# Mutating a minibinder against phosphoglycerate mutase

The target was the 2,3-diphosphoglycerate-dependent phosphoglycerate mutase from Lentilactobacillus.

Target sequence: MKLYVARHGQTDYNRQKKFYGAADVPLNETGLADANRLAVKYQGLPLDLIAISDLKRARQTARLIIKQHSNSRLQQFEQLEELHFGAWEGLDADEIQQKYPLDWQRWLEDPFGVPPTNGENFQDFRVRVLSALEKILVGSASNDEVLVIAHLGVLRVINQFFFPETAFWQPKFVAGTYSVYEVDGNGGCVGVKYEV

Starting binder: LDEKLKKLFPEDIEELKKRYPDLSMEQILNVIKEYIEYYKEEYGDDFDLEDLGSSDDPEYKEFRKRGIERGLAYHLWF

Predicted structure:
């Protein structure tokens, strides 16, 4: 099967460098253009499943692709939401450092072991993303074409599932592009192409 | 610009490599570029890059530390 992954388009929080995960921020004008560029790439490509994060920015990114693929299955997953940043959501790094200086320092030193203030633990985040991925893979046939639209952290968890030796930070997953994994009958990856 | 930044921010680069050994040099330099943009937002464009890398003023060092941390956190997660 082929597993396509794409990041949502830009929001104003990206432009303002504000932290967010659970905050249901919509695409900005640049983000809508990102979504349109992505949709052009899927014109005339069959999709069996479109799996999306339930957050508005992911739904907006998928909108034209869904219209182009009216016969494709559509599934929304709360488990594909970005890592929840808790009390840091809507704040930039200066505001976080001023309001939560100890939590900021502890998180910078161990971001996989220390959650943001009142935020989601990274291991719990990883578990829920991989649970959604397992449902998608088990529910798919060997020749299925599947598109996942989600968030940077989610796509990096999926990448490490296929390539456990890669650093979490390495894939960029640029908005308006997609990446594709060729998945064999055992759930292993036999090929990848990034930023198409 | 990248070779100039390597010469001007050697301690910051070494600290980032030590703390985050999986970062590429490209990613490390992007963190430093985010600090430079942060500086521009606060003080404008009329400055020399050489001065950003070399100041011993404690308040300036603290501002630089925050700018590097801002770049690190934002660039890695968003």
């Amino acid at each position: 099967m082929k597993l396509y992954v794409a990041r949502h388009g830009q929001t104003d929080y990206n432009r303002q460098k504000k932290f967010y995960g659970a905050a249901d921020v919509p695409l900005n004008e640049t983000g809508l253009a990102d979504a349109n560029r992505l949709a052009v790439k899927y014109q005339g490509l069959p999709l069996d499943l479109i799996a999306i994060s339930d957050l508005k920015r992911a739904r907006q990114t998928a909108r034209l692709i869904i219209k182009q693929h009216s016969n494709s299955r559509l599934q929304q997953f709360e488990q594909l939401e970005e890592l929840h940043f808790g009390a840091w959501e809507g704040l930039d790094a200066d505001e976080i450092q001023q309001k939560y200086p100890l939590d900021w320092q502890r998180w910078l030193e161990d971001p996989f072991g220390v959650p943001p203030t009142n935020g989601e633990n990274f291991q719990d985040f990883r578990v829920r993303v991989l649970s959604a991925l397992e449902k998608i893979l088990v529910g798919s046939a060997s020749n299925d074409e599947v598109l996942v639209i989600a968030h940077l952290g989610v796509l990096r968890v999926i990448n490490q599932f296929f390539f456990p030796e890669t650093a979490f930070w390495q894939p960029k997953f640029v908005a308006g592009t997609y990446s594709v994994y060729e998945v064999d009958g055992n759930g292993g990856c036999v090929g990848v192409k990034y930023e198409v | 610009l990248d070779e100039k930044l390597k010469k001007l921010f050697p301690e910051d680069i070494e600290e980032l490599k030590k703390r985050y050994p999986d970062l590429s040099m490209e990613q490390i330099l992007n963190v430093i570029k985010e600090y430079i943009e942060y500086y521009k937002e606060e003080y404008g464009d009329d400055f020399d890059l050489e001065d950003l890398g070399s100041s011993d003023d404690p308040e300036y060092k603290e501002f630089r530390k925050r700018g590097i941390e801002r770049g690190l956190a934002y660039h890695l997660w968003f």

Nothing here was measured: every structure and every effect on binding is a computed prediction.

## 1. E69Q+H75S+L76M

In the E69Q+H75S+L76M variant, predicted recognition of the target improved over the starting design, making it the running best.

All three mutations sat in the binder's fourth helix. Gln69 kept the glutamate's hydrogen bond to target Gln105 and its contact with Leu108, but let go of Trp104. Ser75 grazed target Arg156, where histidine had found no steady partner. Met76, like the leucine, lay against target Trp169 and bonded to Arg156 through its backbone. These modest differences did not reveal which mutation helped.

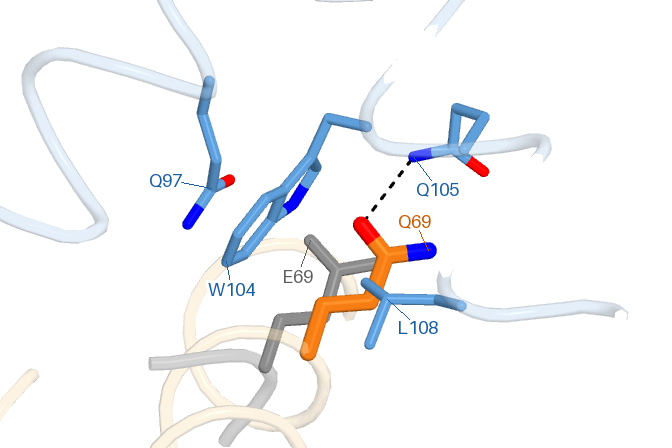
E69Q, with the old side chain in gray, the new one in orange, and target Gln97, Trp104, Gln105 and Leu108 in blue. The close-ups each come from a single predicted structure, whose polar contacts are dashed; some don't hold up in repeat predictions, and the text doesn't count them.

## 2. Y38F+E41D+Q69T

The binder was changed by Y38F+E41D+Q69T. What followed was a large drop in predicted binding.

Thr69 still touched target Leu108 but lost the hydrogen bond to Gln105, probably because threonine lacks glutamine's reach. In the binder's third helix, Phe38 rested against target Asp94, and Asp41 withdrew a negative charge from that same residue. Any relief from repulsion was evidently outweighed.

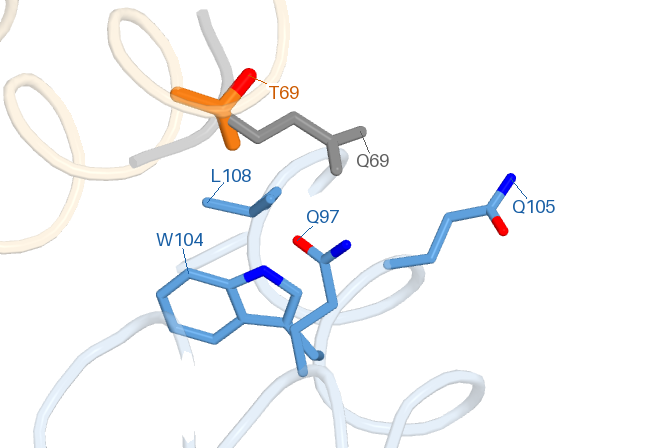
Q69T beside target Gln97, Trp104, Gln105 and Leu108.

## 3. Y20G+L23H+Q69V+F78L

Swapping in Y20G+L23H+Q69V+F78L gave a far weaker predicted binder, which could not be placed reliably on the target.

In the running best, the loop residues Tyr20 and Leu23 had respectively hydrogen-bonded to the backbone of target Leu108 and leaned on target Trp169. Gln69 had bonded to target Gln105, and the terminal Phe78 had nestled against target Lys17, Lys18 and Phe19. Disturbing so many attachment points together may have been too much.

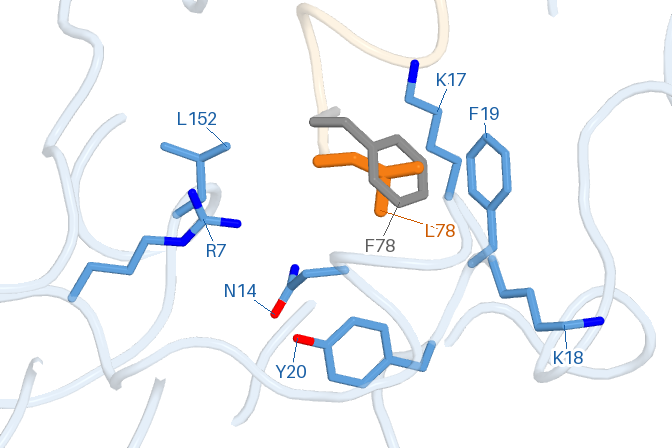
F78L with target residues including Arg7, Asn14, Lys17, Lys18 and Phe19.

## 4. Q27N+E42K+P58E+R66H

In the Q27N+E42K+P58E+R66H variant, modelled recognition was better than in the running best, and all four mutations were carried forward.

Much of the change centred on the target's negatively charged Asp94. Binder Lys42 formed a salt bridge with it, where glutamate had made no lasting contact, and His66 hydrogen-bonded to it while staying against target Gln97. The binder's unchanged Tyr38 bonded to Asp94 too, although its Arg70 lost a salt bridge there. Asn27 gave up a hydrogen bond to the backbone of target Trp169, and Glu58 stayed off the interface. Better pairing around Asp94 plausibly explained the gain.

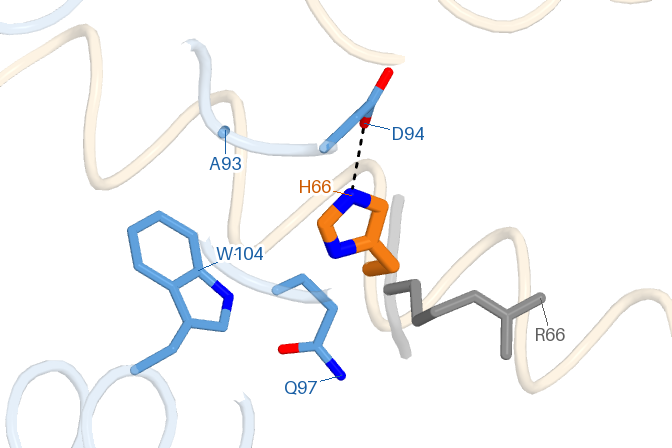
R66H next to target Ala93, Asp94, Gln97 and Trp104.

## 5. D22A+H66Q+R70A

The binder was changed by D22A+H66Q+R70A, and computed binding was severely impaired.

Gln66 hydrogen-bonded to target Gln97 instead of Asp94. Ala70 removed a positive charge near target Lys17 and touched Trp104 instead of Ala93, while binder position 22 remained peripheral. Elsewhere, the hydrogen bonds from Tyr20 to target Leu108 and from Gln69 to target Gln105 disappeared. These losses probably cost more than easing the repulsion could repay.

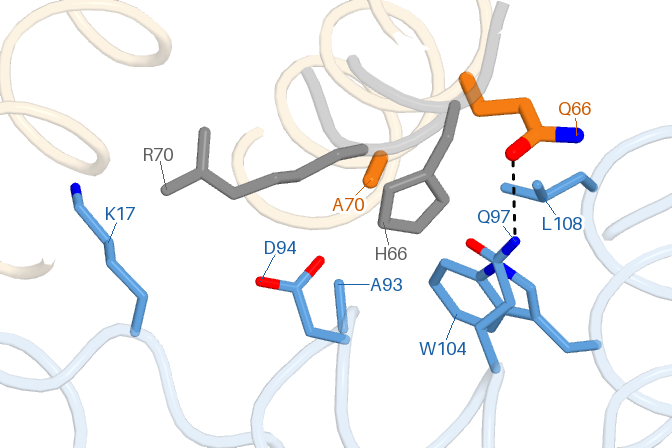
H66Q+R70A among target Lys17, Ala93, Asp94, Gln97, Trp104 and Leu108.

## 6. Q69I+L72P+A73R+S75G

Swapping in Q69I+L72P+A73R+S75G left predicted binding much weaker, with no trustworthy arrangement of the complex.

The small Ala73 had fitted against target Trp104 and Trp107, where arginine would probably be crowded. Leu72 had touched target Trp169, and a proline there could distort the binder's fourth helix. The hydrogen-bonding side chains of binder Gln69 and Ser75 were also gone. Any of these could have contributed.

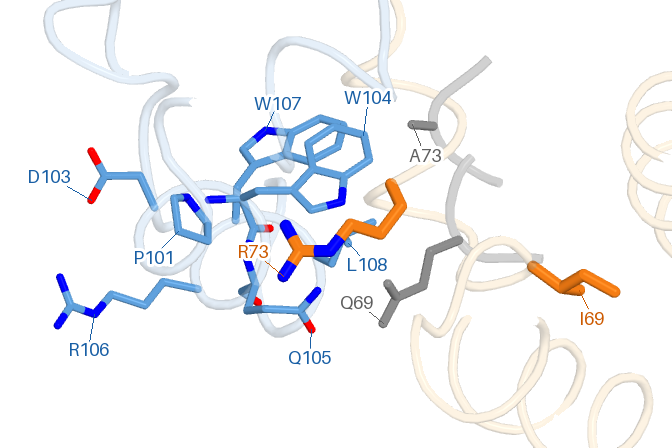
A73R+Q69I, laid onto the earlier design's pose, near target Trp104, Gln105, Trp107 and Leu108.

## 7. L23D+K65S+Q69T

In the L23D+K65S+Q69T variant, predicted recognition was far poorer than in the running best.

Thr69 again failed to hydrogen-bond to target Gln105, and Ser65 lost the lysine's faint contact with it. Asp23 added a hydrogen bond to target Trp169, but nearby Tyr20 lost its bond to target Leu108. This repeat cast suspicion on threonine at position 69, though other mutations accompanied it both times.

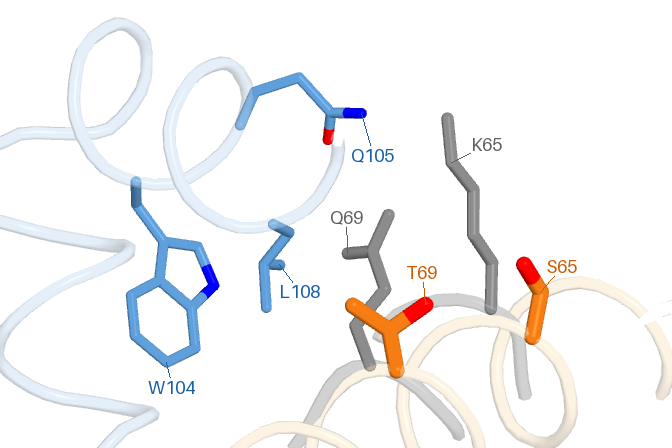
Q69T+K65S with target Trp104, Gln105 and Leu108.

## 8. R19I+N27R+L72A

The binder was changed by R19I+N27R+L72A. A steep loss of modelled binding followed.

Ile19, in the second helix, could not keep the arginine's hydrogen bond to the backbone of target Glu109, and Ala72 no longer reached target Trp169. Arg27 bonded to the target backbone at Trp169 and Gln170, but brought its positive charge close to target Arg156. The binder shifted, and its Tyr20, His66 and Gln69 all lost hydrogen bonds, apparently a poor trade for the new ones.

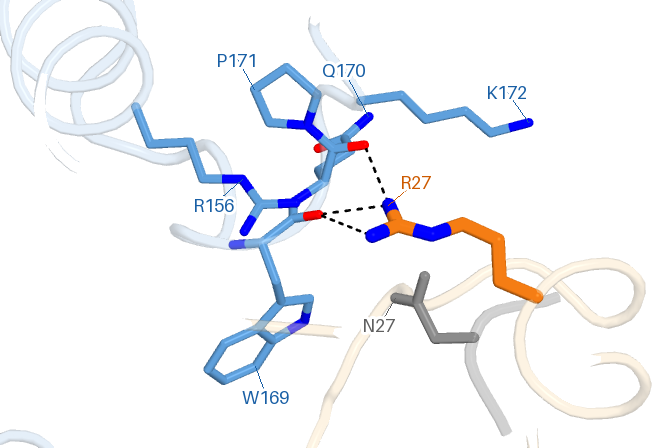
N27R near target Arg156, Trp169, Gln170, Pro171 and Lys172.

## 9. L23I+E34K+M76I+W77F

Swapping in L23I+E34K+M76I+W77F was predicted to make a far weaker binder.

Trp77 had filled a largely hydrophobic pocket that included target Leu83, Phe85, Trp107, Phe122 and Phe168. The smaller phenylalanine stayed there but lost target Glu82 and Phe125. Likewise, Ile76 lost methionine's contacts with target Trp107 and Trp169. Reversing the charge at position 34 broke a salt bridge to target Lys17, while Ile23 behaved much like leucine. Looser packing and the broken bridge were both likely costs.

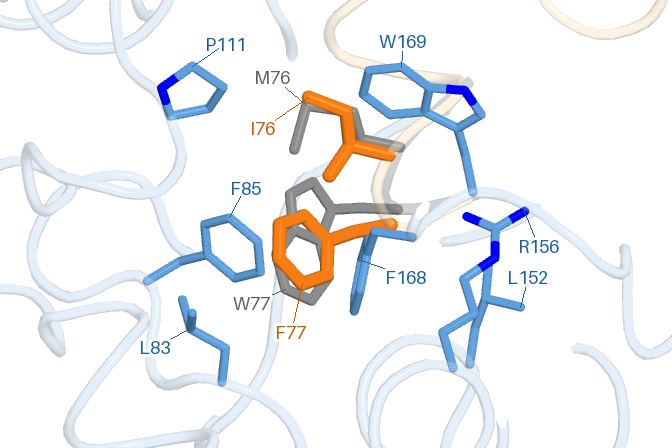
W77F+M76I with target residues including Leu83, Phe85, Pro111, Phe168 and Trp169.

## 10. R19L+S24R+Y38K

In the R19L+S24R+Y38K variant, computed recognition fell far below that of the running best.

Leu19 lost the arginine's hold on target Glu109, as isoleucine had. Arg24, like serine, only brushed target Gln170. Lys38 replaced tyrosine's hydrogen bond and packing at target Asp94 with a salt bridge, and binder Arg70 formed one too. Further away, Tyr74 lost a hydrogen bond to the backbone of target Lys17. Extra charge pairing did not appear to compensate.

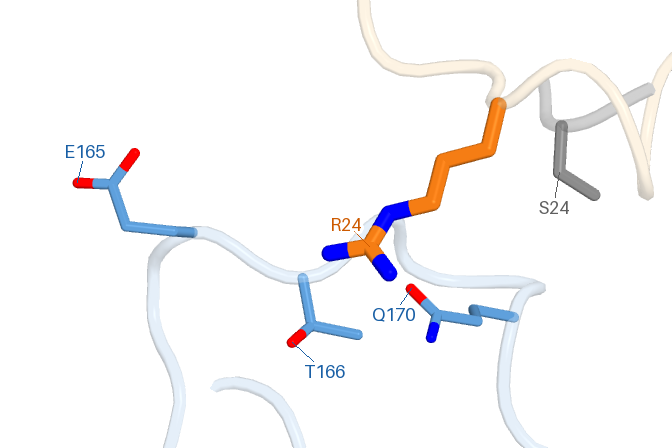
S24R beside target Glu165, Thr166 and Gln170.

## 11. I13V+S75A+F78Y

The binder was changed by I13V+S75A+F78Y, and predicted binding declined.

In the running best, Ser75 hydrogen-bonded to target Trp169 and, through its backbone, to Arg156. Alanine kept neither bond. Tyr78 used its added hydroxyl to reach the target backbone at Tyr13 and Lys18, but its own backbone released target Arg7. With position 13 of the binder off the interface, the changes near the C-terminus were the likelier cause.

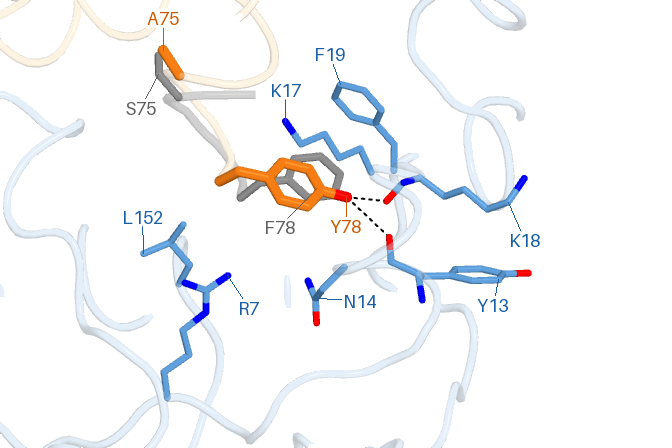
F78Y+S75A with target residues including Arg7, Tyr13, Asn14, Lys17, Lys18 and Phe19.

## 12. Y20L+K65S+S75V

Swapping in Y20L+K65S+S75V left a weaker binder in the prediction.

Leu20 touched target Pro111 but had no hydroxyl to offer the backbone of Leu108. Val75 lost serine's bonds to target Trp169 and Arg156, and Ser65 fell out of contact. Binder Tyr38 also came away from target Asp94. The result suggested that hydrophobic bulk was no substitute for the hydroxyls at positions 20 and 75.

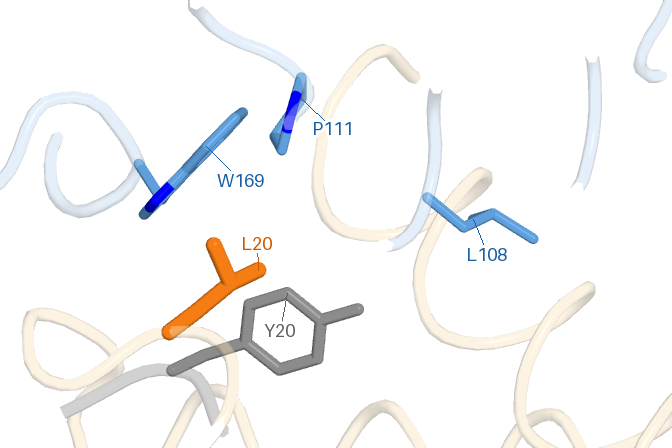
Y20L next to target Leu108, Pro111 and Trp169.

## 13. Y20M+S24H+M76F

In the Y20M+S24H+M76F variant, modelled recognition was much poorer than in the running best.

Met20 lay against target Pro111 and Trp169, again without the bond to Leu108. Phe76 lost contact with target Phe112 and Phe168, perhaps because a rigid ring could not follow the surface as flexible methionine had. His24 made fuller contact with target Gln170, which did not rescue the variant.

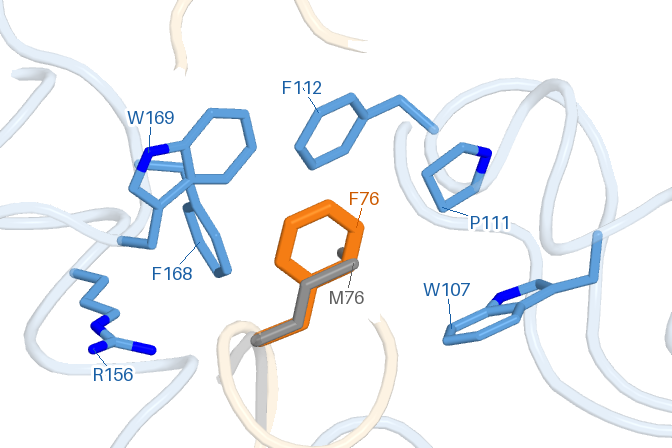
M76F among target Trp107, Pro111, Phe112, Arg156, Phe168 and Trp169.

## 14. D12E+Y35F+R64K

The binder was changed by D12E+Y35F+R64K. Predicted binding was enhanced, and this variant became the running best.

These conservative mutations lay in the second, third and fourth helices, and none of the positions touched the target steadily before or after. Binder Tyr20 gained contact with target Pro111. A subtle adjustment of the fold was possible, but the contacts did not really explain the gain.

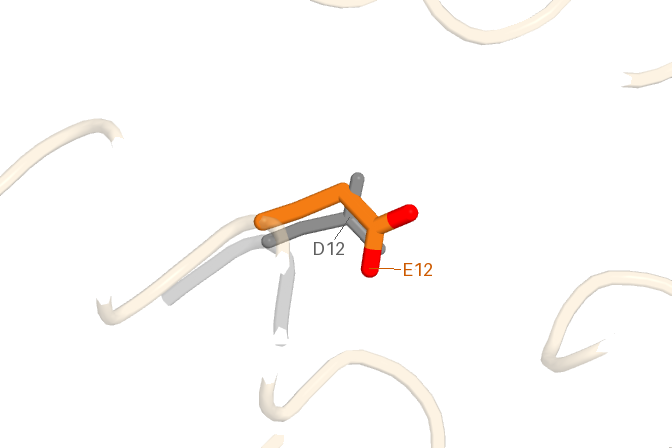
D12E, with no target residue close enough to be drawn.

## 15. N30D+S54D+G71A

Swapping in N30D+S54D+G71A left predicted binding about the same, so the running best was retained.

Asp30 turned a glancing contact with target Lys172 into a salt bridge, while binder positions 54 and 71 stayed clear of the target. Charged groups must shed some water to pair up, which may be why the new bridge brought no evident benefit.

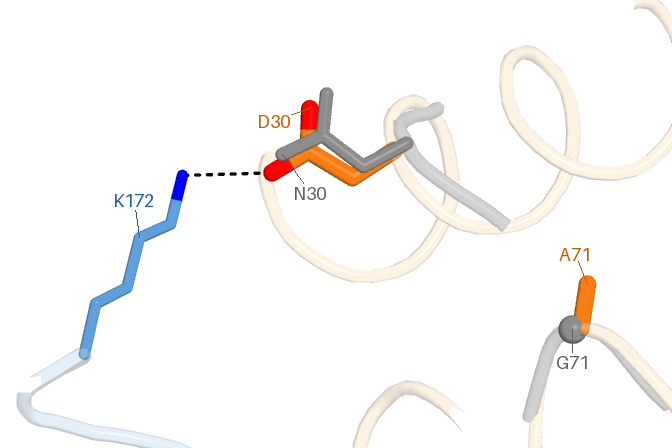
N30D+G71A with target Lys172.

## 16. H66K+Q69G+S75L

In the H66K+Q69G+S75L variant, predicted recognition was poorer than in the running best.

Lys66 stayed against target Gln97 but lost histidine's hydrogen bonds to it and to Asp94. Gly69 had no side chain to reach target Gln105. Leu75 kept the backbone bond to target Arg156, yet only rested against Trp169 where serine had bonded to it. The shared loss of side-chain hydrogen bonds was a plausible cause.

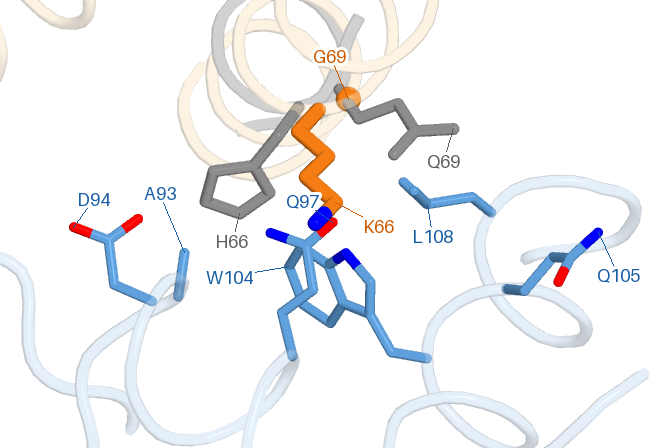
H66K+Q69G facing target Ala93, Asp94, Gln97, Trp104, Gln105 and Leu108.

## 17. K42Y+W77Y+F78Y

The binder was changed by K42Y+W77Y+F78Y. Computed binding fell sharply.

Tyr42 lost the salt bridge to target Asp94. Tyr77 filled less of the pocket than tryptophan, losing target Glu82, Trp107, Phe122 and Phe125. Tyr78 again bonded to the target backbone at Tyr13 and Lys18, this time keeping Arg7, but left Phe19. As in variant 9, an underfilled pocket and a broken salt bridge were the main suspects.

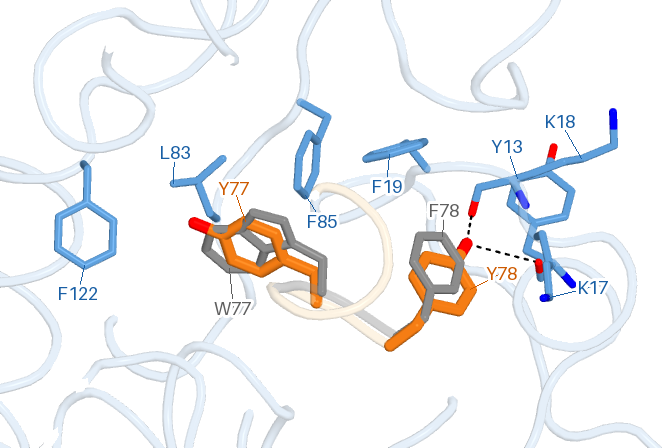
W77Y+F78Y with target Tyr13, Lys17, Lys18, Phe19, Leu83, Phe85 and Phe122.

## What this target wants from a binder

The best design overall was variant 14, which combined E69Q+H75S+L76M, Q27N+E42K+P58E+R66H and D12E+Y35F+R64K. It was predicted to bind far better than the start, with a confidently modelled interface.

Final binder: LDEKLKKLFPEEIEELKKRYPDLSMENILNVIKEFIEYYKEKYGDDFDLEDLGSSDDEEYKEFKKHGIQRGLAYSMWF

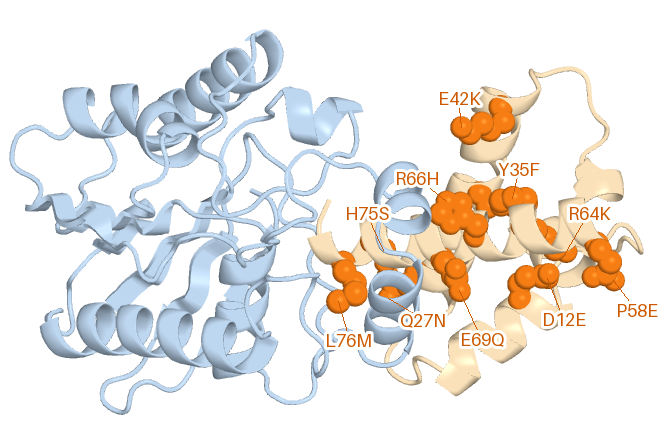
The whole final complex, with the target in pale blue, the binder in pale orange and side chains that differ from the start as orange spheres.

Because mutations always came in groups, preferences at single positions remain inferences. The predictions favored a hydrophobic anchor at the binder's C-terminal end: a large Trp77 in the target's aromatic pocket, a flexible Met76 spanning target Trp107, Phe112 and Trp169, and Phe78 against target Lys17 to Phe19. Binder Leu72, a small Ala73 and Tyr74 completed that surface.

Around the anchor, they favored polar side chains of suitable reach: Ser75 for target Trp169, Gln69 for target Gln105, and Arg19 and Tyr20 for the target backbone at Glu109 and Leu108. The target's Asp94 was well served by binder Tyr38, Lys42 and His66, and its Lys17 by an acidic Glu34.

The predictions went against variants with smaller rings at binder position 77, isoleucine or phenylalanine at 76, tyrosine at 78, or proline and added bulk at 72 and 73. They also disfavored stripping away the surrounding hydrogen bonds, even when new bonds or salt bridges appeared elsewhere.